# Reshaping a minibinder against a DUF192 protein

A tryptophan stands out from the strand where this minibinder meets its target, a DUF192 domain-containing protein from Pseudomonadota. Its broad indole ring offers a surface for binder side chains to rest against, while the backbone beneath it offers hydrogen bonds. All the structures and binding outcomes described here come from computation, not from experiment.

Target sequence: MSDKWDEANRTGQPTQAQVKMESIEVVSGERRHRFMVEVMKTDADRARGLMFRSSMPQDNGMLFDFGQDQMVTMWMKNTYLSLDMVFIFADGRIHRIESRTEPQSEKTIASGVPVRAVLELNANVASRLNLKPGDKIVHPMFR

Starting binder: MRVFIGFRGKTLDIRVYDDEGNEIYYSYRRIKDNSLEAVERYLEEAKKEVEKFEKEYLERLKQ

The tryptophan is the target's W75. The binder's first strand runs antiparallel to the strand carrying it, with binder M1, V3, I5 and F7 bonding, backbone to backbone, to target K77, W75, T73 and M71. On one face of this shared sheet, the binder's helix covers W75 and its E54 forms a salt bridge with target K77. On the other, binder F4 sits among hydrophobic residues and R2 pairs with target E120. A binder loop around D19 and E20 lies near the target's loops.

Each mutant is built from the best design so far and compared with it. Swaps always name binder residues.

## E20Y and E23Q

With E20Y and E23Q, the modelled interaction gets stronger. E20 lay against target L50 and hydrogen bonded to the backbone of R53. In a shifted pose, Y20 rests against target M51 and R53, and binder D19 picks up a bond to the R53 backbone. Position 23 loses its faint contact with target K41, T42 and D43. An aromatic ring plausibly suits methionine and the long stem of arginine, though neither swap is tested alone. Both are carried forward.

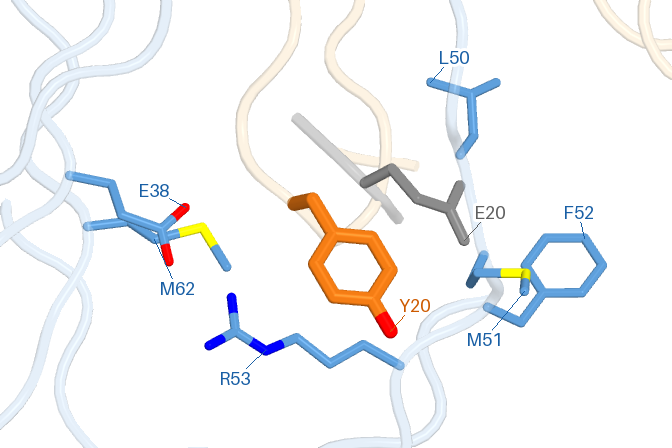
E20Y near target L50, M51, F52 and R53, with the old side chain in gray, the new one in orange and target residues in blue. Throughout, dashed lines are the polar contacts of just the one model drawn; the text follows the consensus of the predictions, so the two can differ.

## R29H and L61W

Pairing R29H with L61W weakens the modelled interaction. Neither original residue held a lasting contact. Now H29 meets target W5 and N9, W61 meets G49 and L50, and binder Y57 bonds to the backbone of target R48. These additions do not explain the decline, but they show that touching more of the target need not help. The pair is dropped.

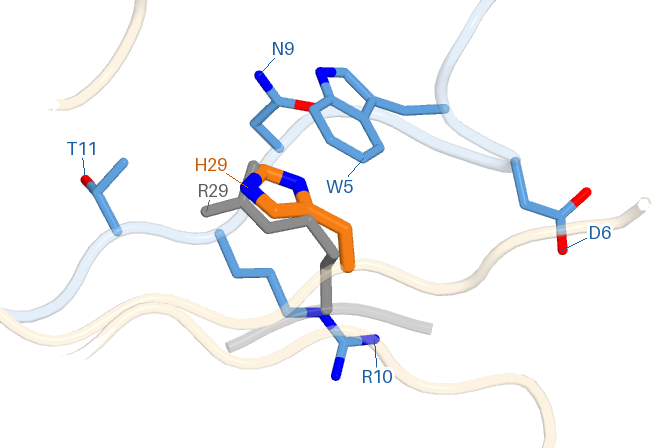
R29H beside target W5, D6, N9 and R10.

## R2N

R2N makes the modelled interaction much weaker. R2 stretched along target F64, M74 and M76 and ended in a salt bridge with E120, whereas the mutant cannot be placed reliably on the target. Arginine offers a long, partly nonpolar stem and a positive tip, and short, neutral asparagine probably replaces neither. R2 stays.

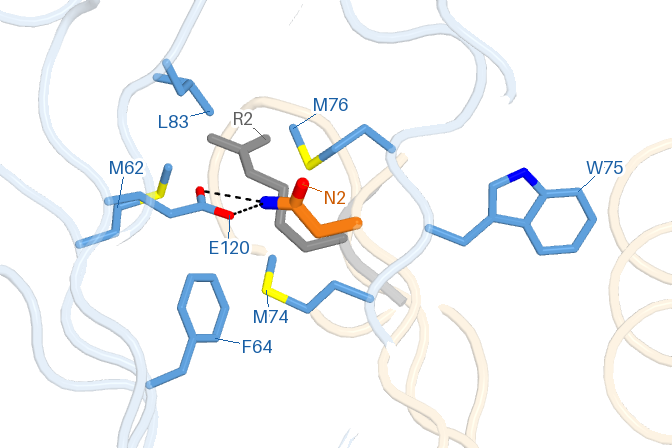
R2N among target F64, M74, M76 and E120.

## L12Y and E54R

The modelled interaction weakens with L12Y and E54R, and the binding pose becomes uncertain. L12 had no regular partner on the target, but E54 formed a salt bridge with K77 and a hydrogen bond with N78. Putting a positive charge beside that lysine is a likely problem, although L12Y may contribute. Neither swap is kept.

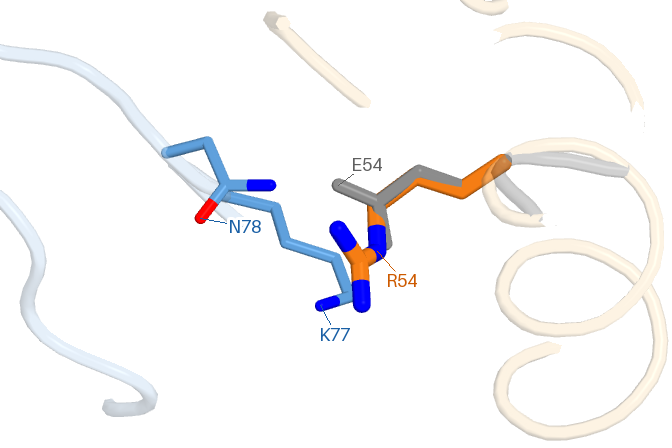
E54R near target K77 and N78, with the mutant overlaid on the earlier design's pose.

## D19Y and K47W

Combining D19Y and K47W leaves the modelled interaction far weaker, with no dependable pose. D19 nestled against target F52 and R53 and bonded to the R53 backbone, while K47 lay across W75. Either large ring could crowd its site, and the pair cannot tell us which matters more. Both are discarded.

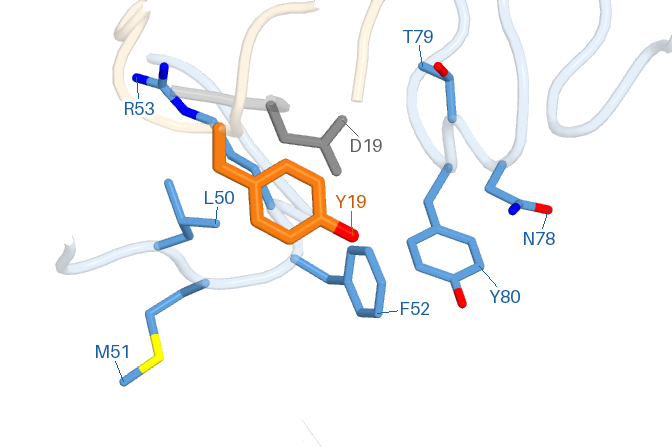
D19Y by target L50, M51, F52 and R53, superimposed on the earlier design's pose.

## M1L

After M1L, the modelled interaction is essentially unchanged. Leucine touches target K77 just as methionine did and keeps the backbone bonds to K77 and T79. Those bonds do not require a particular side chain, which may explain the tolerance. The best design so far retains M1.

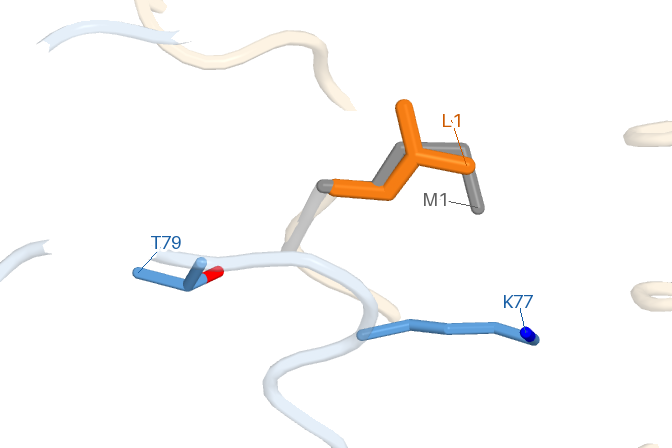
M1L next to target K77 and T79.

## V3Q and Y17E

V3Q with Y17E sharply weakens the modelled interaction, and the mutant finds no convincing placement. V3 bonded to the backbone of target W75 and leaned on its side chain, while Y17 covered M40 and F64. Both swaps bring strongly polar groups to nonpolar surfaces, and V3Q also removes a residue that favors strands. Either could be responsible, and neither is adopted.

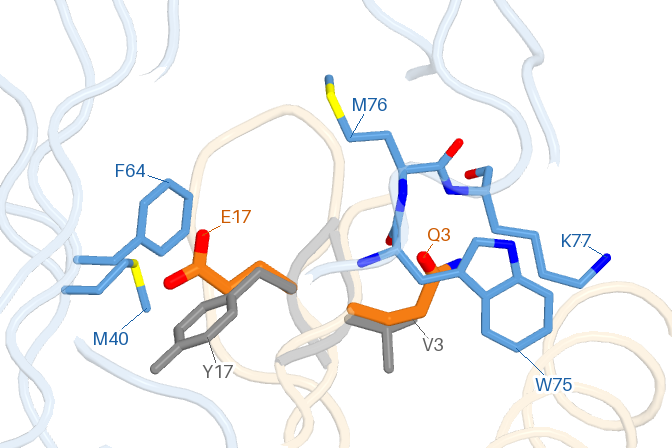
V3Q and Y17E with target M40, F64 and W75, laid over the earlier design's pose.

## I24V

I24V leaves the modelled interaction about where it was. I24 had no persistent contact, and the smaller valine only grazes target A44. Removing one carbon at the margin of the interface seems to matter little, so I24 remains.

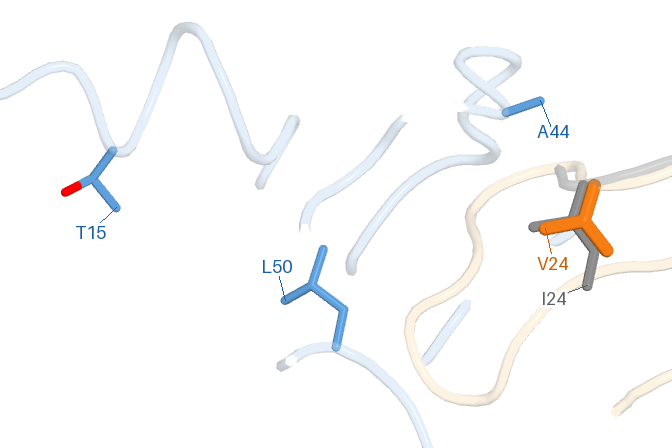
I24V with target T15, A44 and L50.

## R2A and Y42W

A mutant carrying R2A and Y42W has a much weaker modelled interaction and an unreliable pose. Y42 had no sustained contact with the target. Alanine at position 2, however, can neither reach target E120 nor cover M74 and M76 as arginine did. This agrees with R2N, although the new tryptophan may have its own cost. The pair is set aside.

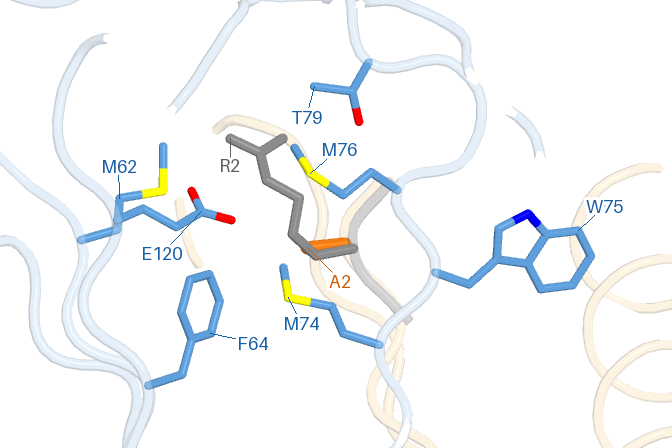
R2A facing target M74, M76 and E120, shown in the earlier design's pose.

## I5L and L43V

Together, I5L and L43V strengthen the modelled interaction. L5 keeps the backbone bond to target T73 and adds side-chain contact with it. Position 43, which used to press against T73, now only brushes T73, W75 and T108.

The neighbors adjust too. Binder F7 gains contact with target M71, A46 meets W75, and K47 bonds to the backbone of E106. Meanwhile, binder V50 and E51 leave W75, and R2 loses contact with M74. The two swaps may work as a trade of space, with the smaller valine making room for leucine. Both join the best design so far.

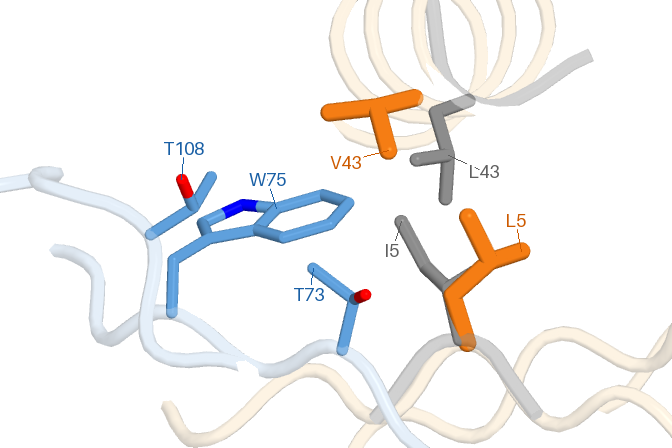
I5L and L43V around target T73, W75 and T108.

## D19S and E54D

With D19S and E54D, the modelled interaction becomes weaker. By now, D19 had bonds to the backbone of target L50, F52 and R53 and lay against M51. In a shifted pose, serine holds only R53. D54 preserves the links to target K77 and N78, and a like-charge approach between binder E51 and target E106 disappears. The lost loop contacts are the more visible cost, but shortening residue 54 could also matter. Neither swap goes forward.

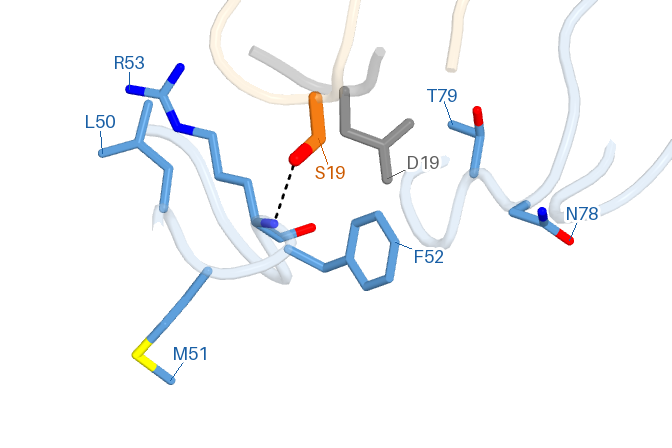
D19S alongside target L50, M51, F52 and R53.

## F4E and E51Q

F4E plus E51Q weakens the modelled interaction greatly, leaving no trustworthy pose. F4 was surrounded by target F64, F66, V72, M74 and V118. Burying a charged carboxylate there would be costly, probably outweighing any relief from neutralizing E51 near target E106. The mutant is discarded.

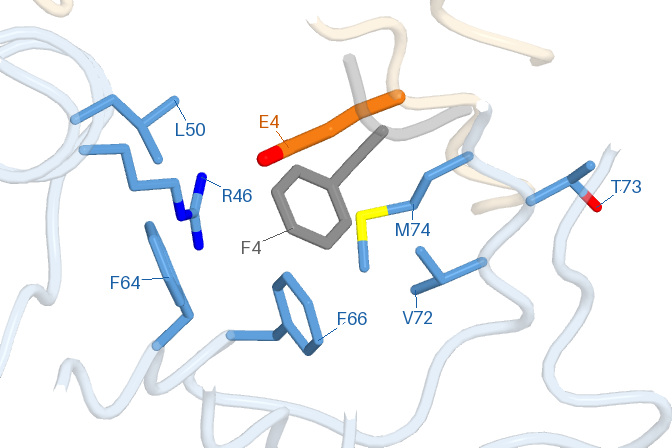
F4E among target F64, F66, V72 and M74.

## L5Y and Y17F

For L5Y and Y17F, the modelled interaction is far weaker. Y5 keeps the contacts with target T73 and reaches W75, and binder V50 returns to W75. However, binder A46 loses W75 and F7 loses M71, undoing gains that came with I5L and L43V. F17 retains target F64 but not M40. A bulky ring at position 5 may disturb the fit, though the hydroxyl lost at 17 could count too. L5 and Y17 stay.

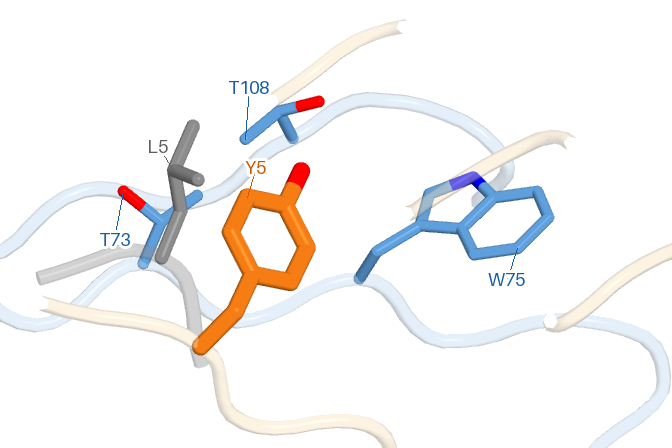
L5Y near target T73, W75 and T108.

## D19E and V43F

Introducing D19E and V43F produces a much weaker modelled interaction, with the binder's placement in doubt. Glutamate keeps the charge of D19 but may be too long for its bonds to the target loop from L50 to R53. Phenylalanine may overfill the space where V43 lightly met T73, W75 and T108. The effects cannot be separated, and both swaps are dropped.

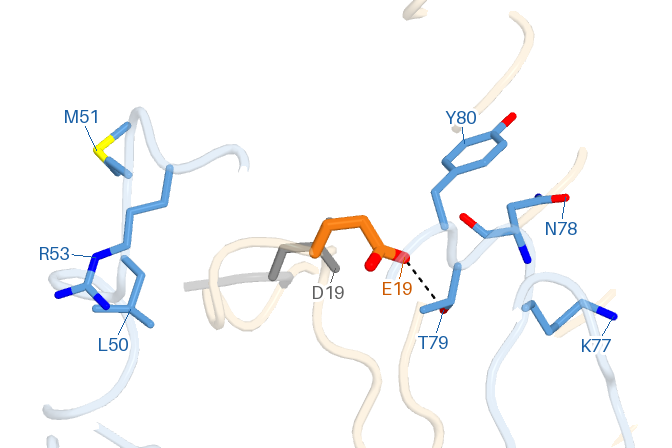
D19E beside target L50, M51 and R53.

## G6L

G6L makes the modelled interaction much stronger. Glycine, which has no side chain, only skimmed target Q70 and M71. Leucine reaches F66, Q70 and V72, extending the nonpolar contact next to binder F4. Binder R8 also trades a hydrogen bond with target Q68 for one with the F66 backbone. Leucine likely fills an empty space, and it may steady the strand as well. This swap earns the credit alone and is carried forward.

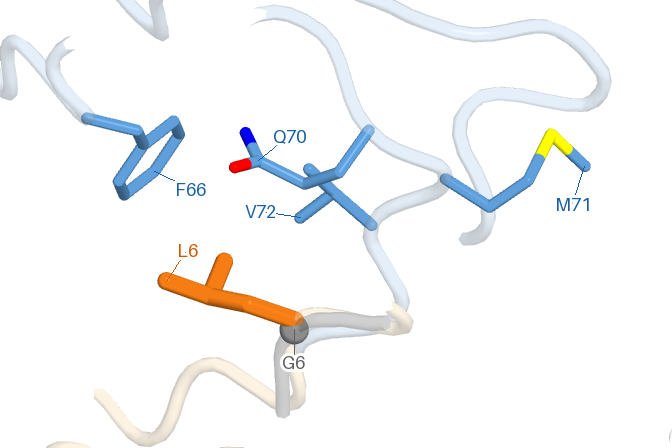
G6L with target F66, Q70, M71 and V72.

## E54F

Under E54F, the modelled interaction gets weaker. Phenylalanine rests against target L50, K77 and N78 but gives up the salt bridge and hydrogen bond of E54. Binder R8 also loses its bonds to target F66 and Q70. Elsewhere, binder E51 pairs with K77, R2 bonds to T79 and Y20 touches M51, apparently without making up the difference. E54 is retained.

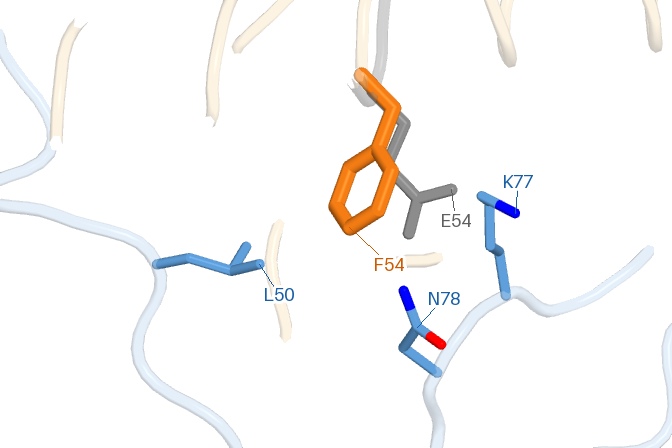
E54F near target L50, K77 and N78.

## The final design

The best design overall carries I5L, G6L, E20Y, E23Q and L43V. Its modelled interaction is much stronger than that of the starting binder, and its interface is predicted with confidence.

Final binder: MRVFLLFRGKTLDIRVYDDYGNQIYYSYRRIKDNSLEAVERYVEEAKKEVEKFEKEYLERLKQ

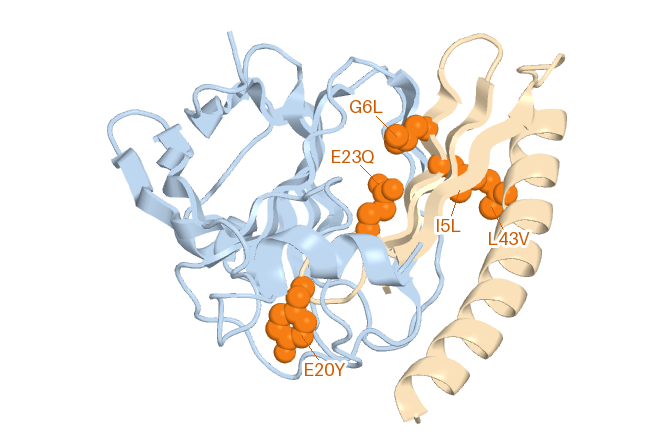
The whole final complex, with the target in pale blue, the binder in pale orange and side chains that differ from the start as orange spheres.

## What this target wants

The predictions favor a binder strand that pairs with the target from M71 to K77 and fits both faces of the sheet. On one face, they favor arginine at binder position 2 to reach target E120, phenylalanine at 4 among F64, F66, M74 and V118, and leucine at 6 against F66 and V72. On the other, they favor moderately sized nonpolar residues around T73 and W75, namely binder V3 and L5, with V43 behind them.

Around this core, the preferred designs keep binder Y17 over target M40 and F64, D19 and Y20 by R53, K47 across W75, and E54 beside K77 and N78. Of these, only position 54 is tested alone, so the other preferences are less certain. Positions 1 and 24 tolerate conservative swaps.

The predictions argue against shortening R2, removing the charge of E54 or leaving position 6 as glycine. More tentatively, they warn against polar or charged groups on the nonpolar patches and large rings at positions 5, 19, 43 and 47.